# Side-chain changes in a minibinder against PhnG

The surface covered by the binder combines a helix, a neighbouring β-sheet with an exposed edge, and several arginines and lysines. It belongs to PhnG, a protein of the phosphonate C-P lyase system of Alphaproteobacteria. The 80-residue minibinder lays its first helix across the target's helix and sheet, and pairs its fourth strand with the sheet's edge.

Target sequence: MTAHPAPNARTDQNRNADTPTDPQIAARQKWMSVLARTSRARLEAQWSENHSSENWTHLREPQIGMVMVRARAGGTGQRFNLGEMTVTRCAVTLSDGTVGHSYVKGRDRIQAQYAALFDAVMLRDGSASDFIETLATEQAAAKRDHARKVAATKVDFFTLVRGDD

Starting binder sequence: DEDEEDAELARRAKLALGTLFDDKDFVKDILGDKPKIKVEKDDKSKRVEFSAPGSNRRIRVYFDPKDVDKITKIEIDIDN

Predicted structure:
């Protein structure tokens, strides 16, 4: 996230037209996704070893909530519930004012806190880049192994949205 | 102010979609590479709509009007 109010005011004028792909936003989406899928223990260990001198405060303490997911097909059908997603969110501010955010599936407040902290240091200076790349590589390998087991679930979602098939 | 809030809501919605859906291609399969983004507010909700150009495919991310960090609902519209 950028912290400059004046650029945010100018960015608002693009809301009624196509917003170009922002490479910085795409990179942030990637590391936020990786962090959200990383265990509390792994994040704590890395922070303790490499970032323990960082000064920071909560902007938003970790909070557990529920997100309803609804879907429809055909543009005219009624929406139906696909399910509810438990989500923990957190926001932190580093000493230089950089704000990091997290949205993490599940109920782990400490995982969400560290995910927000790593988001903040990545926005500030990229100082966790090697750690995040290692995590991304591990998660990609694990995803390939798991994908054989849950492919039916993804098909069931599109079948549900589109009907019997 | 309101312009700054709209930009922040759009950024939060983009980031949330990337983190909440495990399949990295799921959102891209629905919206394509360059979705149109619109921030909408009324007396009931604040929300960000992503739309695939030339289609009826949409994803809407809803926020609590009193707490723009809090996502309350996600709606997904699929063509065929």
């Amino acid at each position: 996230m950028t912290a400059h109010p004046a650029p945010n005011a100018r960015t608002d004028q693009n809301r009624n037209a196509d917003t170009p792909t922002d490479p910085q936003i795409a990179a942030r989406q990637k590391w936020m996704s990786v962090l959200a899928r990383t265990s509390r223990a792994r994040l704590e260990a890395q922070w303790s070893e490499n970032h323990s001198s960082e000064n920071w405060t909560h902007l938003r303490e970790p909070q557990i909530g529920m997100v309803m997911v609804r879907a429809r097909a055909g543009g005219t059908g009624q929406r139906f519930n696909l399910g509810e997603m438990t989500v923990t969110r957190c926001a932190v501010t580093l000493s230089d004012g950089t704000v990091g955010h997290s949205y993490v599936k599940g109920r782990d407040r400490i995982q969400a806190q560290y995910a927000a902290l790593f988001d903040a240091v990545m926005l500030r200076d990229g100082s966790a880049s090697d750690f995040i790349e290692t995590l991304a590589t591990e998660q990609a390998a694990a995803k390939r192994d798991h994908a054989r087991k849950v492919a039916a679930t993804k098909v069931d979602f599109f079948t549900l949205v589109r009907g019997d098939d | 102010d309101e312009d700054e809030e709209d930009a922040e809501l759009a950024r939060r919605a983009k980031l949330a979609l990337g983190t909440l859906f495990d399949d990295k291609d799921f959102v891209k399969d629905i919206l394509g590479d360059k979705p149109k983004i619109k921030v909408e507010k009324d007396d009931k909700s604040k929300r960000v709509e992503f739309s695939a150009p030339g289609s009826n495919r949409r994803i809407r991310v809803y926020f609590d009007p009193k707490d723009v960090d809090k996502i309350t609902k996600i709606e997904i519209d699929i063509d065929n």

All structures here are computed, as is every judgement that a mutation strengthens, weakens or preserves binding; nothing is measured. Each round alters the parent, meaning the best design so far, and is compared with it. Mutations always refer to binder residues.

Round 1. I37D puts an acid in the binder's first strand, where the isoleucine has no consistent contact with the target. With I37D applied, predicted binding is maintained. The aspartate finds no partner either, although the binder moves and its D23 loses a salt bridge to target K154. The starting design remains the parent.

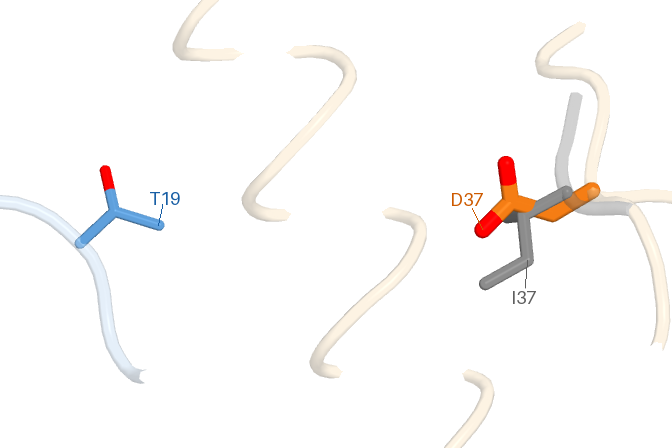
I37D is shown near target T19, with the old side chain gray, the new one orange and target residues blue. Dashes in these pictures mark polar contacts in a single prediction; the text counts only contacts that most of the models share.

Round 2. A7V enlarges an alanine in the first helix that has no lasting hold on the target. In the A7V variant, modelled recognition is intact. Valine also stays out of the interface, which probably makes the extra bulk irrelevant, and the parent is kept.

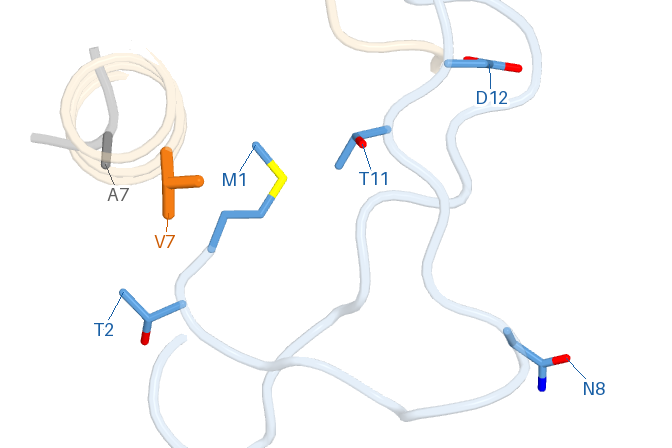
A7V is shown with target M1, T2, N8, T11 and D12.

Round 3. I76T changes a fourth-strand residue whose backbone hydrogen-bonds to that of target R70 and R72. The variant is predicted to bind more weakly than the parent. Those bonds survive, but the binder repositions, losing contacts from its D23, F26 and I78 to target K154, F158 and V161, respectively. Threonine is smaller and more polar, so it may support the paired strand less well. The mutation is dropped.

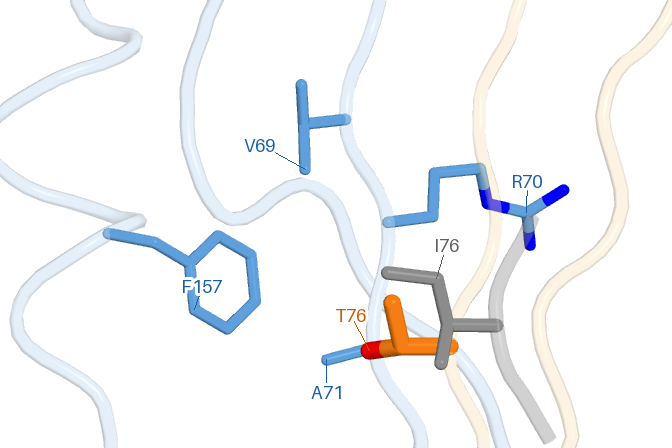
I76T is shown with target V69, R70, A71 and F157.

Round 4. D6N removes a charge from a first-helix position with no regular target partner. With D6N applied, binding is expected to be maintained. Asparagine is equally unengaged, suggesting that this charge matters little, and the parent stands.

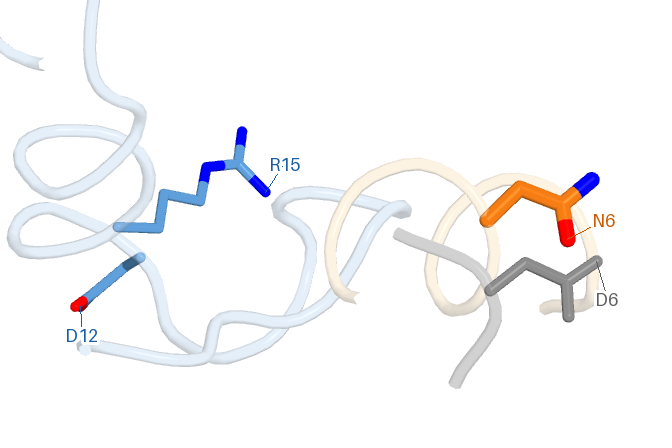
D6N is shown with target D12 and R15.

Round 5. L20A shortens a first-helix leucine that rests against target M85, V87 and Y103. In the L20A variant, predicted recognition is far poorer. No reliable placement of the binder emerges, so its new contacts cannot be described. A lone methyl group presumably cannot cover this hydrophobic patch on the sheet, and the leucine is retained.

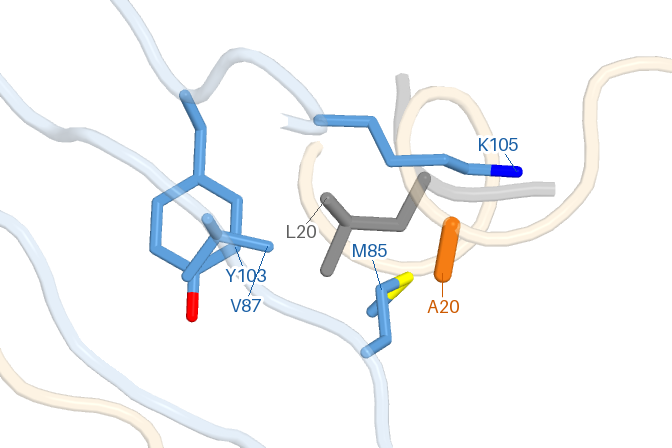
L20A is shown with target M85, V87, Y103 and K105.

Round 6. G18A adds a methyl group in the first helix, where glycine only grazes target S33 and R37. The variant is predicted to bind more tightly than the parent. Alanine lies against target Q29 and makes a backbone hydrogen bond to S33, while the binder resettles and its F26 leaves target F158. The methyl probably fills a small gap, and alanine also favors a helix more than glycine does. The G18A design becomes the parent.

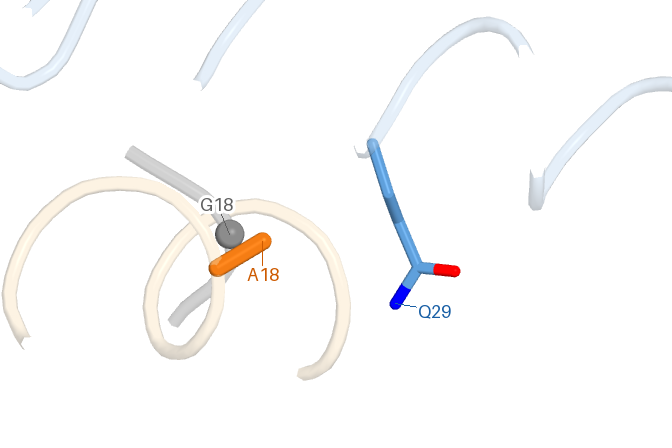
G18A is shown with target Q29.

Round 7. D77N neutralizes a fourth-strand aspartate that, in this parent, makes only marginal contact with target R72. With D77N applied, predicted binding is greatly reduced. Asparagine is just as marginal, and the binder even gains contacts with target S33, R37 and Y103, so the contacts do not explain the result. Lost electrostatic attraction is plausible, since D77 forms salt bridges with target R72 and R79 in the starting model. The aspartate stays.

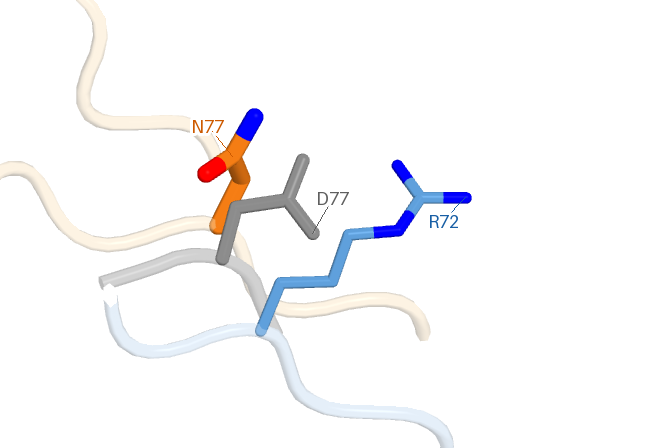
D77N is shown with target R72.

Round 8. D22G removes a loop side chain that forms a salt bridge with target K105. In the D22G variant, computed recognition is intact. The glycine backbone hydrogen-bonds to target S33 and R37, and binder F26 and I78 reach target L160 and A73. Binder T19, however, loses target A36 and its bond to the Y103 backbone. Gains and losses may cancel, and the parent is unchanged.

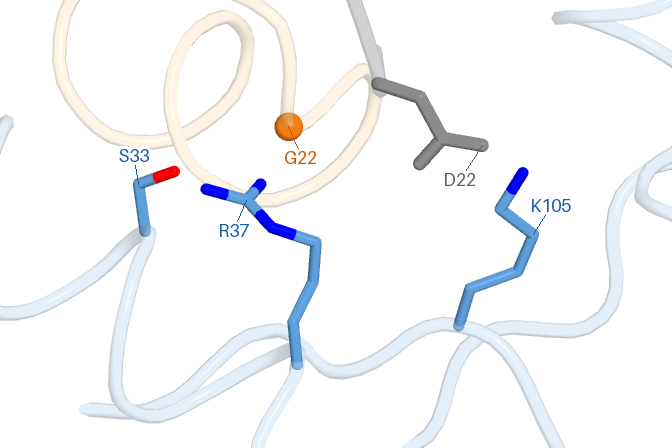
D22G is shown with target S33, R37 and K105.

Round 9. L15V trims a first-helix leucine lying along target R28, Q29 and M32. The variant is expected to bind more weakly than the parent. Valine reaches only M32, and binder T19 loses both M32 and its bond to the target Y103 backbone. The shorter, β-branched side chain probably spans the target helix poorly, and it is not adopted.

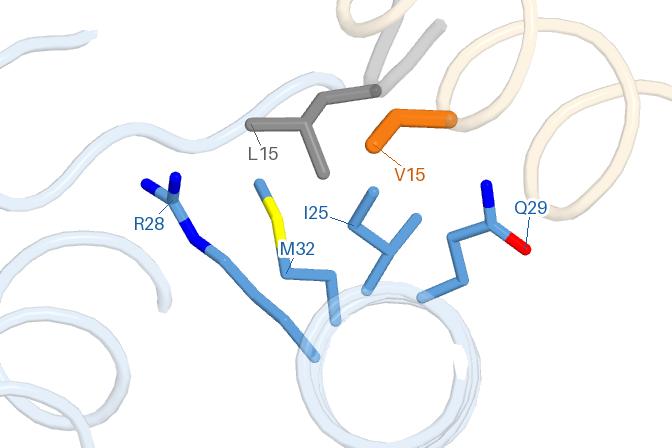
L15V is shown with target I25, R28, Q29 and M32.

Round 10. D69E lengthens a loop acid that forms a salt bridge with target R60 and a backbone hydrogen bond to Y103. With D69E applied, modelled binding is maintained. Glutamate preserves both and adds a salt bridge to target R89. Either acid seems to suit this basic patch, and the parent is kept.

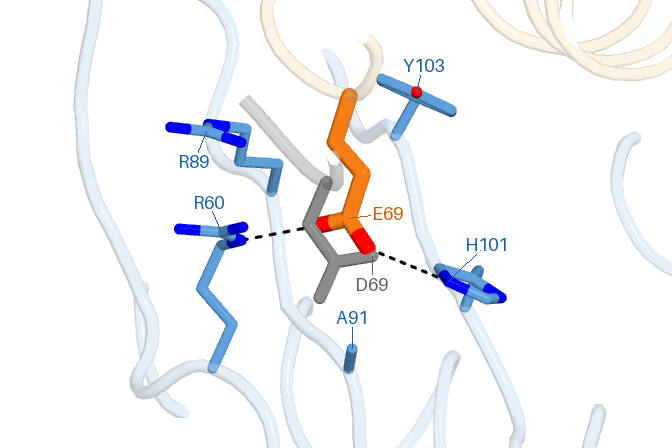
D69E is shown with target R60, R89, A91, H101 and Y103.

Round 11. D1A replaces the binder's N-terminal residue, which has no stable target contact. In the D1A variant, predicted recognition is intact. Alanine also remains free, as might be expected at a loose chain end, and the mutation is not carried forward.

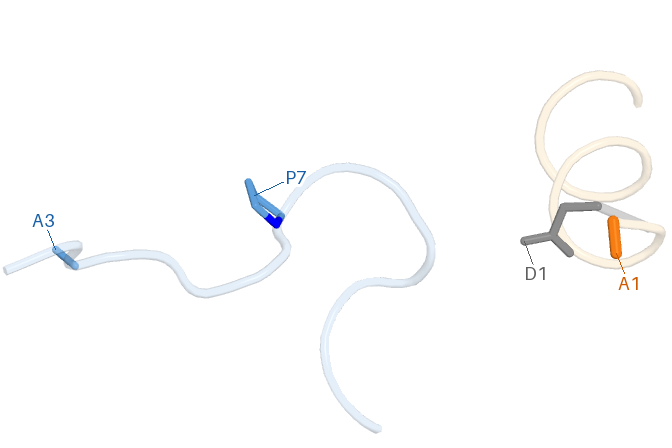
D1A is shown with target A3 and P7.

Round 12. L20F places an aromatic ring where leucine meets target M85, V87 and Y103. The variant is predicted to bind far more weakly than the parent. Phenylalanine touches the same residues and adds a backbone hydrogen bond to target K105, but the binder is displaced. Despite gains elsewhere, its K14 and A18 lose their interactions with target Q29, and its L15 leaves R28. Taken with L20A, this suggests a site with a narrow tolerance for size and shape. Leucine stays.

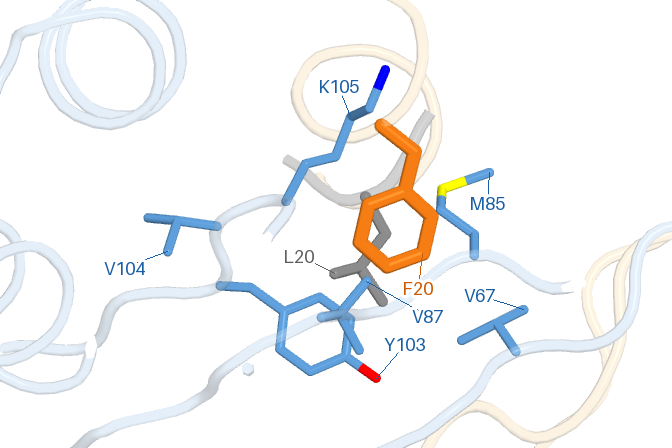
L20F is shown with target V67, M85, V87, Y103, V104 and K105.

Round 13. E8R reverses the charge of a first-helix residue that does not persistently touch the target. With E8R applied, binding is expected to be maintained. Arginine gains no partner, so the position appears indifferent to this reversal, and the parent stands.

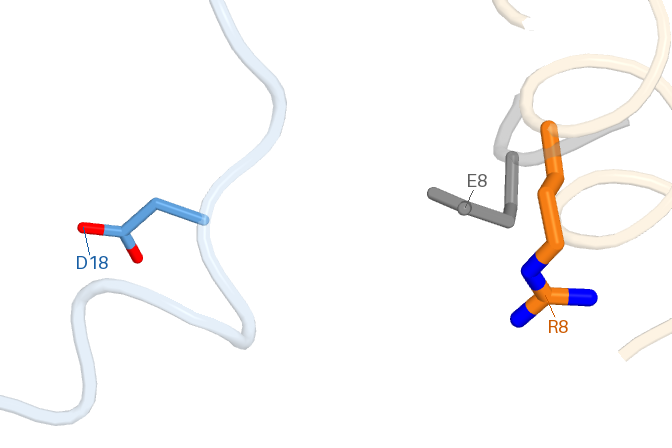
E8R is shown with target D18.

Round 14. F26M changes a second-helix phenylalanine that touches target F157 and F158 in the starting model but has no settled contact in this parent. In the F26M variant, modelled recognition is intact. Methionine makes none either, implying that the ring is dispensable here. The parent is retained.

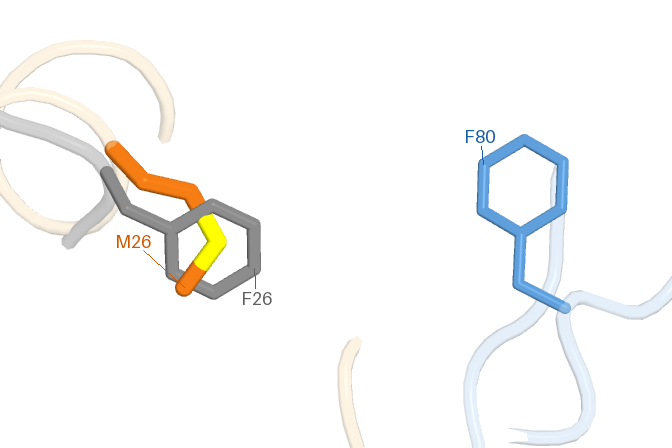
F26M is shown with target F80.

Round 15. I78L alters the branching of a fourth-strand residue whose backbone pairs with target R72 and G74. Variant and parent are predicted to bind about equally. Leucine keeps the same hydrogen bonds, which presumably depend little on this difference in shape, and the parent is unchanged.

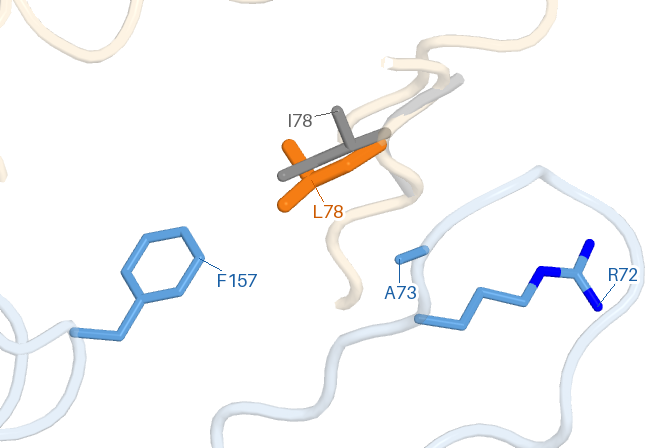
I78L is shown with target R72, A73 and F157, with the old binder superimposed on the new pose.

Round 16. R11M replaces a first-helix arginine that leans on target I25. With R11M applied, predicted binding is enhanced. Methionine keeps that contact, while binder K14 comes to rest against target Q29 and binder D22 gains a salt bridge to target R37. An uncharged, hydrophobic chain probably suits I25 better, and it may also relieve repulsion from nearby target R28. The R11M/G18A design becomes the parent.

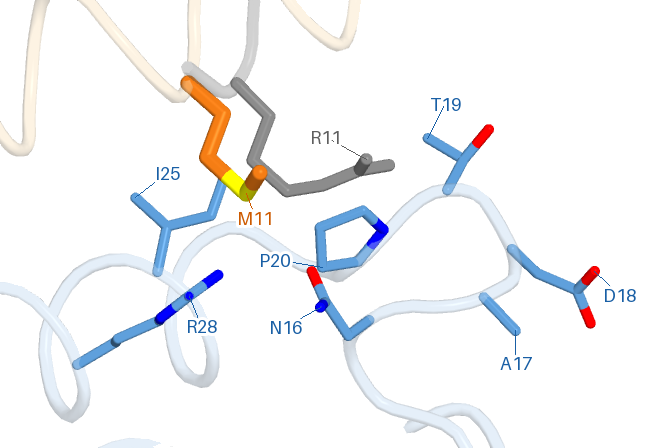
R11M is shown with target residues N16 to P20, I25 and R28.

Round 17. R12H changes a first-helix arginine that hydrogen-bonds to target H101 and Y103 and lies against H101. In the R12H variant, computed recognition is intact. Histidine contacts both rings and keeps the bond to Y103, although binder K14 no longer rests against target Q29. Ring contact may offset the lost hydrogen bond, and the parent is kept.

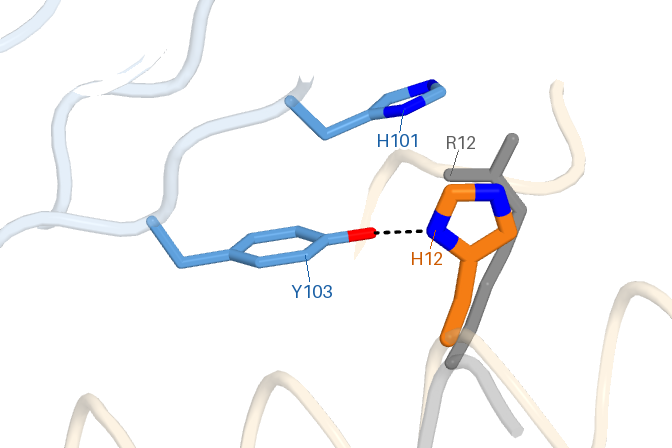
R12H is shown with target H101 and Y103.

The best design overall is R11M/G18A. Its interface is modelled with confidence, and it is predicted to bind far better than the starting design.

Final binder sequence: DEDEEDAELAMRAKLALATLFDDKDFVKDILGDKPKIKVEKDDKSKRVEFSAPGSNRRIRVYFDPKDVDKITKIEIDIDN

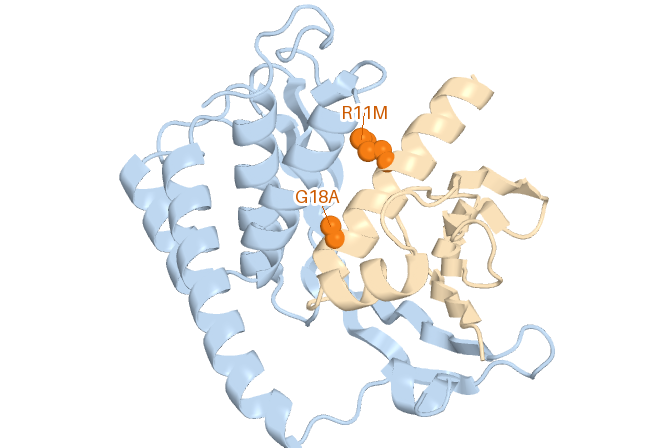
The final complex is shown with the target pale blue, the binder pale orange and the side chains changed by R11M/G18A as orange spheres.

Against this target, the predictions favor a closely fitted, largely hydrophobic face on the binder's first helix. That face has methionine at position 11 against target I25, leucine at 15 along R28, Q29 and M32, and alanine at 18 beside Q29. Position 20 prefers leucine over target M85, V87 and Y103, with both a smaller and a larger replacement faring much worse. Position 12 accepts arginine or histidine beside target H101 and Y103.

The predictions also favor backbone pairing between binder residues 72 to 78 and the target's sheet edge, with isoleucine at 76 and either isoleucine or leucine at 78. Acids suit the surrounding arginines: aspartate at 77 near target R72 and R79, and aspartate or glutamate at 69 near R60 and R89. The acid at 22 is replaceable, and the changes tried at positions outside the interface make little difference. The changes to avoid are shortening binder L15, resizing L20, putting a small polar residue at 76 and neutralizing D77.